A glutamate followed by two lysines marks a strand of our target, the DUF3253 domain-containing protein from Acidisoma. Nearby lies a helix studded with leucines and alanines, and a nanobody is modelled across both. Every structure and binding effect here is a computed prediction, not an experimental finding.

Target sequence: MDELNGQVEATETAADAGAEKKLNSYEAAILLMVAKTEGGKSITPADVAMSLSENWRPVLHHVRAAARRLAEQGLIEILRHGKPVEPAAMKGVIRLRLKQSS

Starting nanobody, numbered sequentially rather than by an antibody scheme: EVQLQASGGGLVQPGGSLRLSCAASGIIGTIVIWSWYRQAPGKQREVVATIVDGGRTSYQDSVEGRFTISRDMAKNTVYLQMNSLKPEDTAVYFCNAVIEGDPVTLYWGQGTQVTVSS

Predicted complex (target, then binder):
């Protein structure tokens, strides 16, 4: 008997109305670039990093972490050797594109 | 404040059709990505269809040929036409929008239940 369920109704039905997610600059840059790439071609983490900073190598790790977070949400896919890989298993050289089944 | 309101779910027999709608209000900026996702009980949320600002679309393999994503730019509304529905399509369907503004933001709509009973 759960008589201390004061938030239950709000959680079941609240559509998660506060589901606005502020994107950090790395996540935003990835999504904008993959959306605008001609023909839906994949991009690299370096492409994104260069768009954000002249001194782009130090931010590359942040771009890769952002790509992982976006892929875990199903917004993008991470490619190795032209094939999608699980976000948790990404290593080495990768490419990024909008999540899709093509 | 941006709000995404999804509608059009319901109960339908196998082989039937439904059209989902998701209308955005309060938009400041440009919607650069619209997506439909679905989540069945006990499963992870998965992307079903996407349309980008330039009009390019993509679909999950299991729905390609049966589902069509489209948009009405004047109404800031995205649609999912679902034909030849199968029990496997039973899920809660969600819309998602990425808006290019200052800042870039991502919004999820509330889900609408689609049930295909055999």
């Amino acid at each position: 008997m759960d008589e201390l369920n004061g938030q239950v109704e709000a959680t079941e039905t609240a559509a998660d109305a506060g589901a606005e997610k502020k994107l950090n600059s790395y996540e935003a840059a990835i999504l904008l670039m993959v959306a605008k790439t001609e023909g839906g071609k994949s991009i690299t983490p370096a492409d994104v990093a260069m768009s954000l900073s002249e001194n782009w190598r130090p931010v590359l790790h942040h771009v890769r972490a952002a790509a992982r977070r976006l892929a875990e949400q199903g917004l993008i896919e991470i490619l190795r050797h032209g094939k999608p890989v699980e976000p948790a298993a990404m290593k080495g050289v990768i490419r990024l594109r909008l999540k899709q089944s093509s | 404040e941006v709000q995404l309101q999804a509608s059009g779910g319901g109960l339908v027999q196998p082989g039937g059709s439904l059209r989902l709608s998701c209308a955005a209000s309060g938009i400041i900026g440009t919607i650069v990505i619209w997506s439909w996702y679905r989540q069945a009980p006990g499963k992870q949320r998965e992307v079903v269809a996407t349309i980008v600002d330039g009009g390019r679309t993509s679909y999950q393999d299991s729905v390609e040929g049966r589902f069509t994503i489209s948009r009405d730019m004047a109404k800031n509304t995205v649609y999912l036409q679902m034909n030849s529905l199968k029990p496997e399509d039973t899920a809660v369907y969600f819309c998602n929008a990425v808006i290019e503004g200052d800042p870039v933001t991502l919004y999820w709509g509330q889900g609408t239940q689609v049930t295909v009973s055999s």

The binder's CDR3 runs along the strand, where its L106 pairs backbone to backbone with target K21 and its Y107 hydrogen-bonds to that glutamate, E20. Binder I33, V52 and V98 rest on the helix at L31 and A35. A script picks the edits, always to the binder, and each mutant builds on the running best.

## Mutant 1

Carrying V32S, V52T, R56Y and Y59W, the binder is predicted to bind worse than the starting design. The new tyrosine reaches target L98 and hydrogen-bonds to Q100, but the pose shifts and binder L106 loses its packing on target K21 and L23. That loss may outweigh the gains.

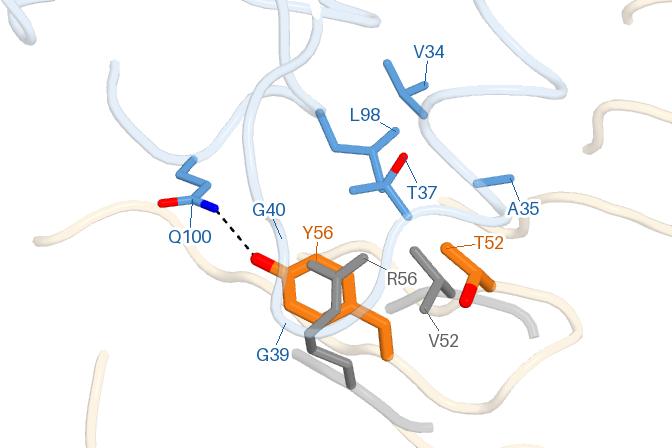
R56Y and V52T near target A35, G39, L98 and Q100, with old side chains gray, new ones orange and target residues blue. In every panel, a dashed line is a polar contact in that particular model; only those that persist from model to model count as bonds in the text.

## Mutant 2

With W34T and P103S, the modelled hold on the target tightens. Position 34 makes no steady contact either way, and the serine only brushes target K22. Binder T105 now packs on target E20 and K21, though binder E100 loses its salt bridge to target K36. Removing the proline may let CDR3 settle along the strand. Both edits are kept.

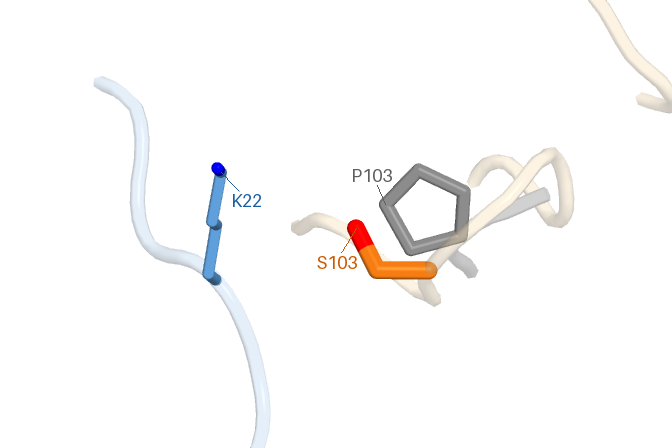
P103S beside target K22.

## Mutant 3

Should T105I and Y107S be made, recognition of the target is expected to improve. Isoleucine lies against target E20 and K21, whose carbon stems suit a greasy neighbor. Serine gives up the tyrosine's packing on E20, but the backbone of binder V2 now hydrogen-bonds to that glutamate, perhaps because there is room. Both edits carry forward.

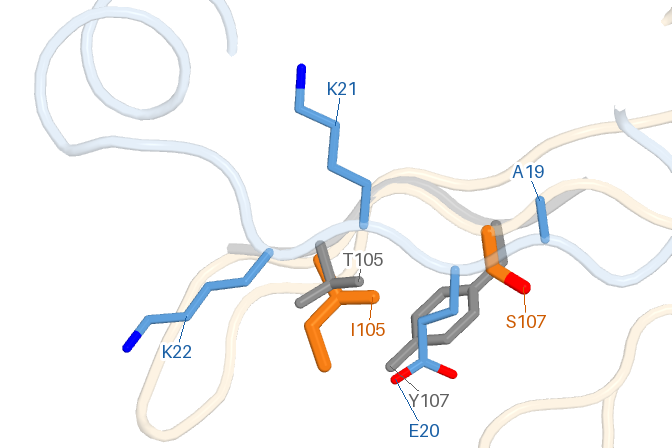
T105I and Y107S along target A19 to K22.

## Mutant 4

The predicted change in binding for T34W, D53S, S58T and E100K is an increase. Threonine packs on target Q100 where serine only grazed it, and lysine keeps the glutamate's contact with target L32. Positions 34 and 53 make no steady contact, while framework Y37 and Q60 gain packing on target G74 and S102. No edit can be credited alone, and all four stay.

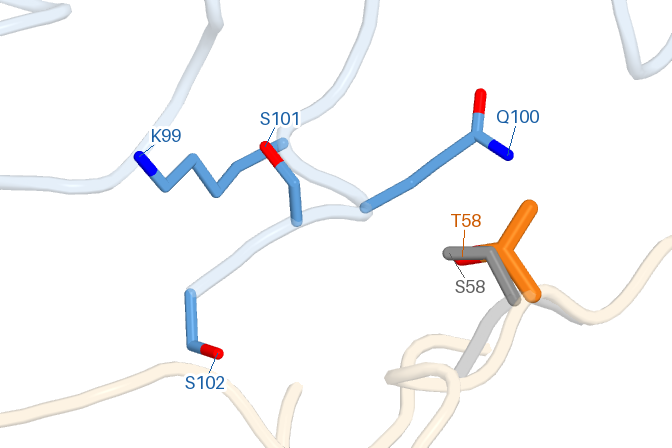
S58T beside target K99 to S102.

## Mutant 5

Predicted affinity after I105L and S107R is reduced. Leucine adds contact with target K22, and arginine forms a salt bridge with E20 and a hydrogen bond to the G18 backbone. However, binder V2 loses its bond to E20, which the arginine may displace.

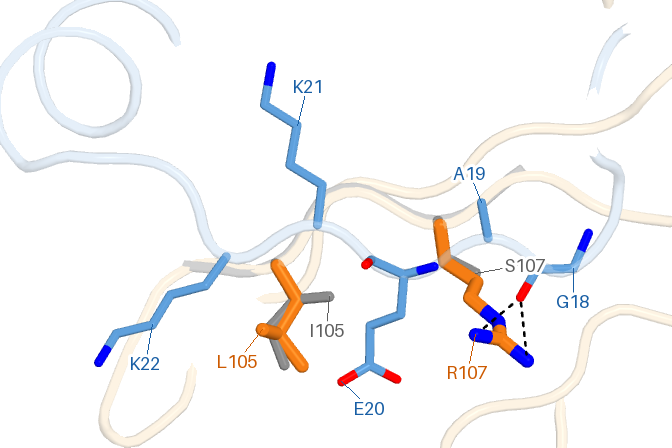
S107R and I105L along target G18 to K22.

## Mutant 6

For T58L, V104L, I105R and L106R, the computed verdict is a large loss. L104 covers more of the helix, but R106 gives up target L75 and brings positive charge close to K21. A hydrogen bond to Q73 is probably poor compensation. The V2 bond to target E20 goes too.

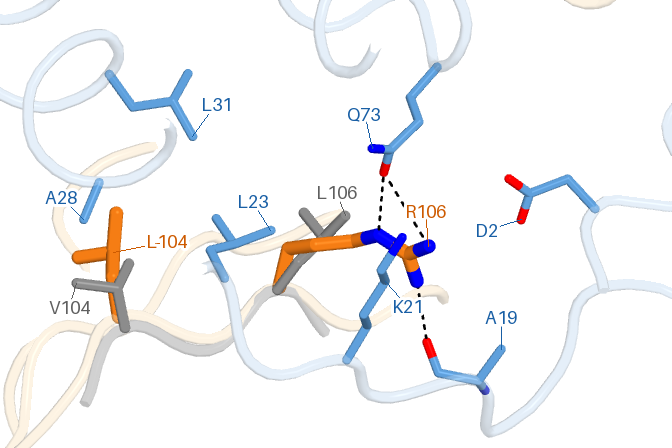
L106R and V104L among target K21, L23, A28, L31 and Q73.

## Mutant 7

Carrying V52T and S107Y, the binder is predicted to bind far worse than the running best. Threonine still touches target A35, though its hydroxyl is a less natural partner for a methyl group. The restored tyrosine packs on target E20, and V2 again loses its bond there.

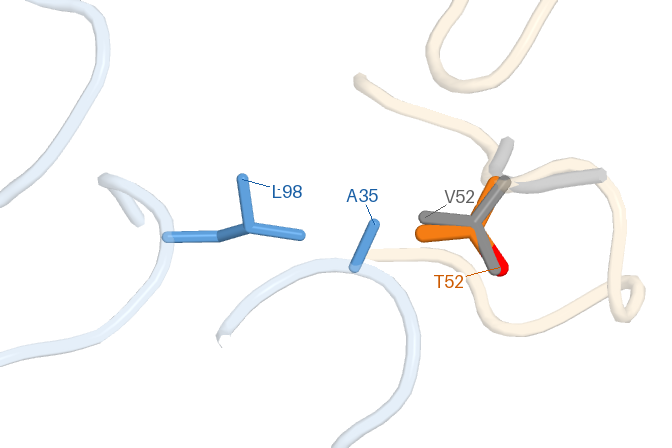
V52T near target A35 and L98.

## Mutant 8

With K100D and S107Y, the modelled hold loosens sharply. Aspartate still meets target L32, but offers less carbon chain to that leucine than lysine does. Tyrosine returns to target E20, and both the V2 bond and binder R45's salt bridge with target D16 disappear.

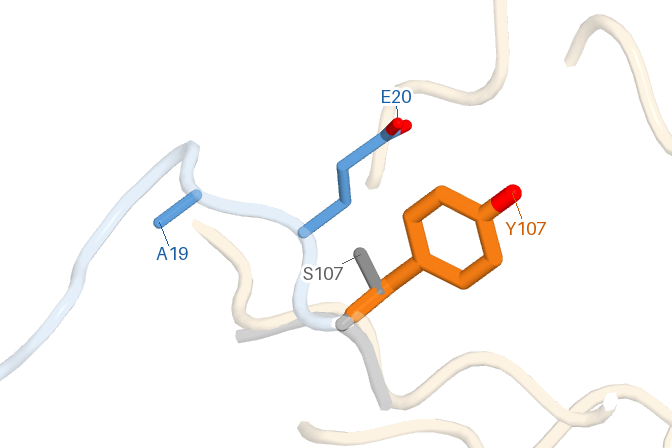
S107Y beside target A19 and E20.

## Mutant 9

Should T30N, K100G, I105V and S107Y be made, recognition is expected to deteriorate greatly. Position 30 stays off the interface and valine keeps touching target E20, but glycine abandons L32. Tyrosine at 107 again comes without the V2 bond, and binder L106 slips off target L23.

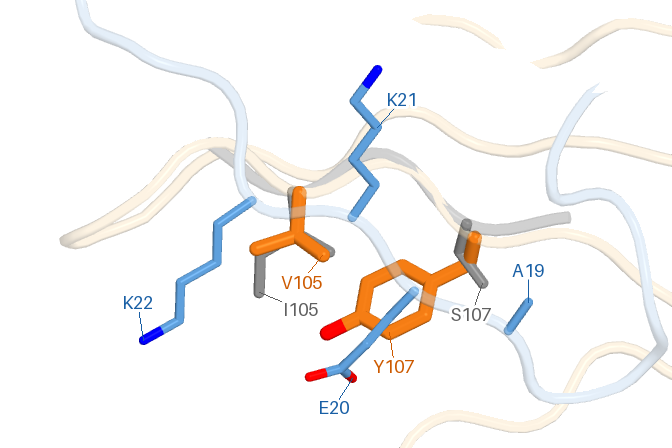
I105V and S107Y along target A19 to K22.

## Mutant 10

The predicted change in binding for Y59M, V98I, K100G and L106I is a large decrease. Methionine only skims target Q100, as tyrosine did, and both isoleucines keep their predecessors' contacts. The visible loss is position 100's contact with target L32, although the isoleucines' shapes may also fit poorly.

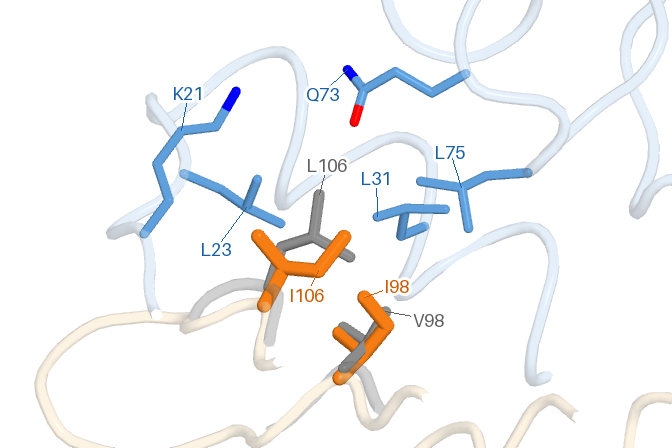
L106I and V98I among target K21, L23, L31, Q73 and L75.

## Mutant 11

Predicted affinity after Y59S and I105N is greatly reduced, and the binder cannot be placed reliably. Y59 had only a slight contact with target Q100, while I105 packed on E20. A polar asparagine may be a poor substitute there, but no new contacts can be read.

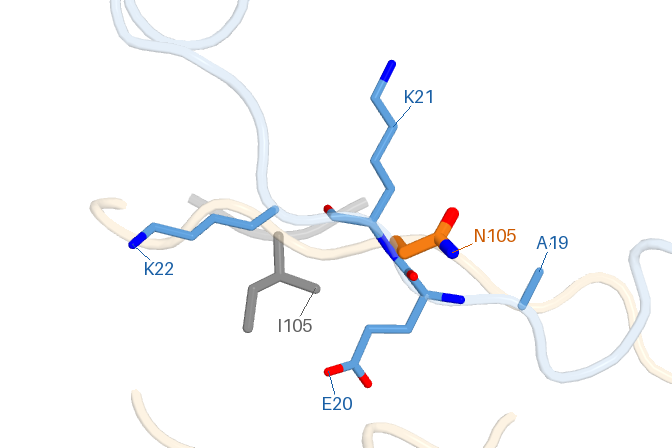
I105N, laid onto the earlier design's pose, beside target A19 to K22.

## Mutant 12

For R56N and L106F, the computed verdict is a large loss. The shorter asparagine hardly reaches target E38 and G39, where arginine packed. Phenylalanine adds target K21 and Q73 to the leucine's contacts, but the pose shifts, suggesting the ring may be too bulky.

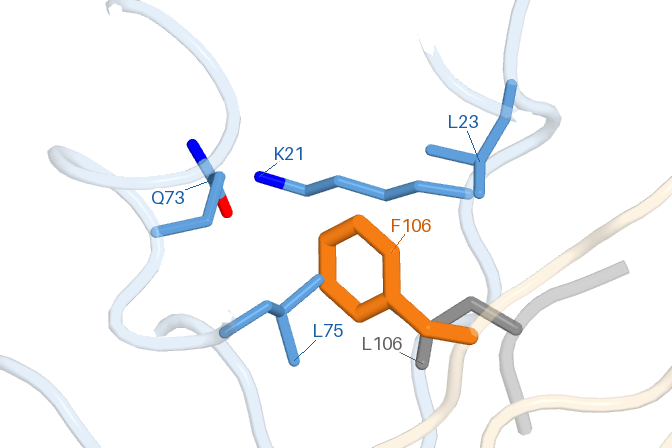
L106F among target K21, L23, Q73 and L75.

## Mutant 13

Carrying I105T and S107Y, the binder is predicted to bind worse than the running best. Threonine leaves target E20 for K22, tyrosine packs on E20, and the V2 bond is lost. This reverses mutant 3 and supports that pair of edits without separating them.

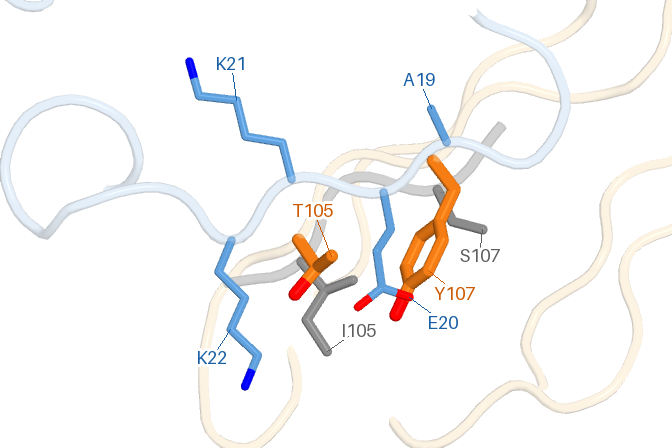
I105T and S107Y along target A19 to K22.

## Mutant 14

With V32I, R56G, S103A and I105M, the modelled hold loosens. Isoleucine and alanine keep their contacts with target L32 and K22, and methionine spreads across E20 to K22. Glycine, however, lets go of target E38 and G39, possibly freeing the binder to move. The pose shifts and V2 loses its hydrogen bond.

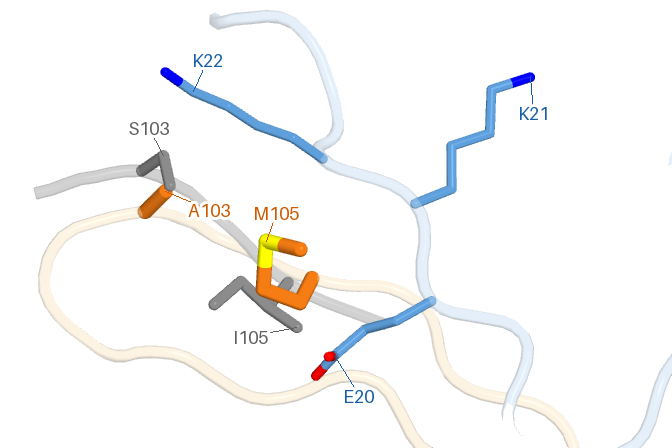
I105M and S103A beside target E20, K21 and K22.

## Mutant 15

Should V52M, T58H, K100W and S103E be made, recognition is expected to deteriorate badly. No dependable pose emerges. The old side chains touched target A35, Q100, L32 and K22 respectively, and every replacement is larger, so crowding is plausible but unproven.

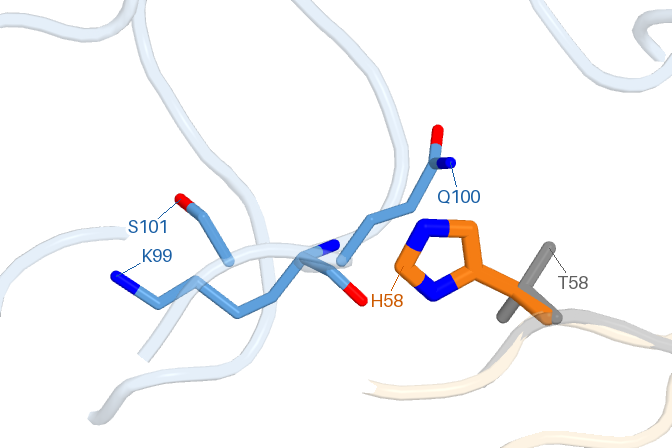
T58H, laid onto the earlier design's pose, beside target K99, Q100 and S101.

## Mutant 16

The predicted change in binding for I33E and L106F is a large decrease, again without a trustworthy pose. I33 sat on target L31 and A35, a nonpolar patch where burying a charge should be costly. The phenylalanine at the L23 and L75 site may share the blame.

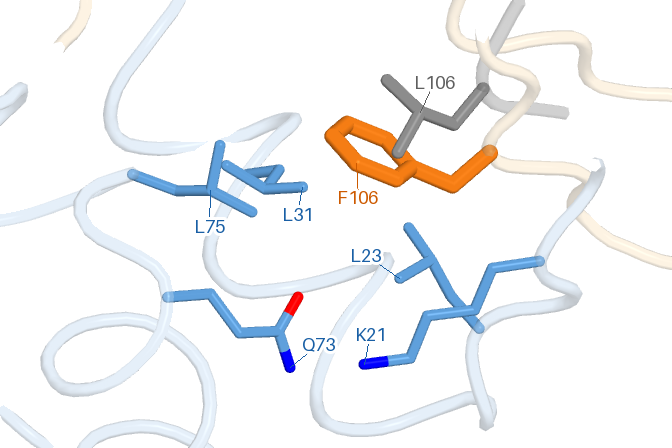
L106F with target K21, L23, L31, Q73 and L75.

## Mutant 17

Predicted affinity after V32Y and S107L is reduced. Tyrosine keeps target L32 and reaches K36, while leucine packs on E20. Like arginine and tyrosine at 107, leucine comes with the loss of the V2 bond, which points to size as the problem.

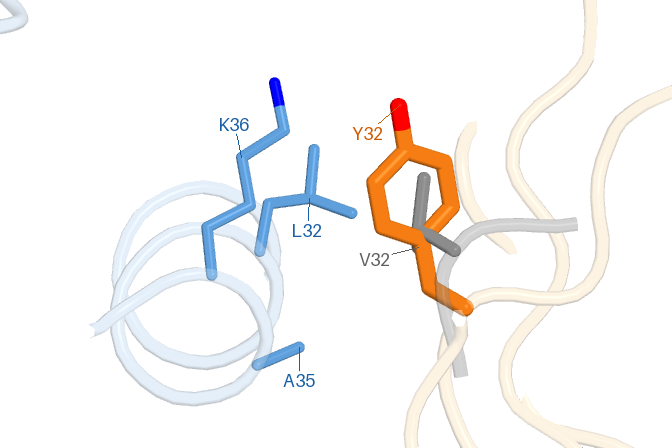
V32Y near target L32, A35 and K36.

## Mutant 18

For Y59R and L106S, the computed verdict is a large loss. Position 59 remains marginal beside target Q100. Serine preserves the backbone pairing with target K21 but loses L23 and L75, suggesting that this site needs a hydrophobic side chain as well.

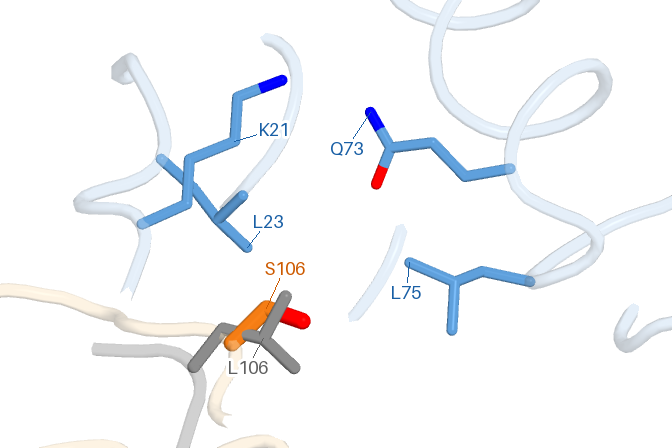
L106S among target K21, L23, Q73 and L75.

## Mutant 19

Carrying V32I, K100L, S103P and I105V, the binder is predicted to bind far worse than the running best. The new residues keep their respective target partners, L32, L32, K22 and E20, so the contacts do little to explain the drop. The returning proline may constrain CDR3.

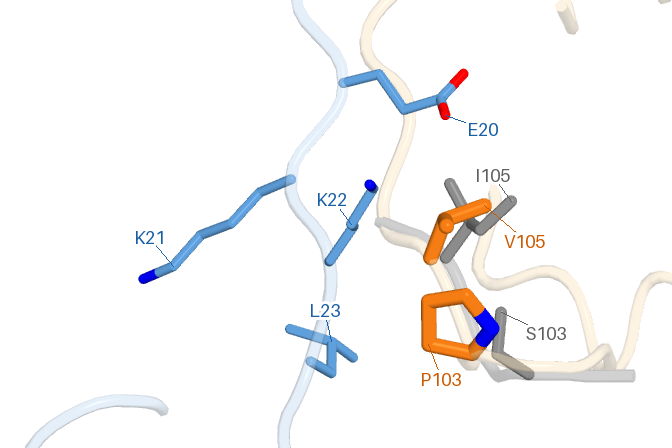
I105V and S103P along target E20 to L23.

## What the target wants

The best design overall is mutant 4, predicted to bind far better than the start, with a confidently modelled interface. It carries D53S, S58T, E100K, P103S, T105I and Y107S, with W34 back in place.

Final sequence: EVQLQASGGGLVQPGGSLRLSCAASGIIGTIVIWSWYRQAPGKQREVVATIVSGGRTTYQDSVEGRFTISRDMAKNTVYLQMNSLKPEDTAVYFCNAVIKGDSVILSWGQGTQVTVSS

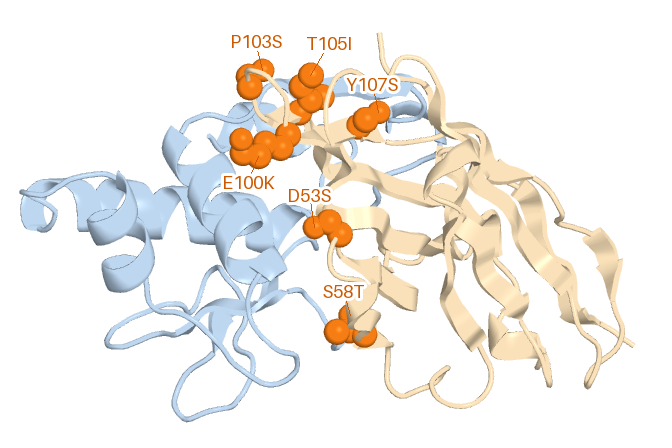
The final complex, with the target pale blue, the binder pale orange and side chains that differ from the start as orange spheres.

Because edits always come in groups, single-position preferences are inferences. The predictions favor a binder that pairs with the target strand through the backbones of V104, L106 and W108. They favor leucine at 106 against target L23 and L75, isoleucine at 105 against E20, and serine at 103. A small serine at 107 appears to leave room for binder V2 to reach target E20.

On the helix, they favor compact hydrophobic residues at binder positions 32, 33, 52, 98 and 104, with lysine at 100 lying on target L32. Around the rim, binder R56 meets target E38 and G39, T58 meets Q100, Y37 meets G74, and R45 pairs with D16.

The predictions argue against bulk at 107, charge at 33, proline at 103, short replacements at 56 or 100, and polar, charged or aromatic residues at 106. Extra contacts seldom seem to pay when they disturb the fit along the strand.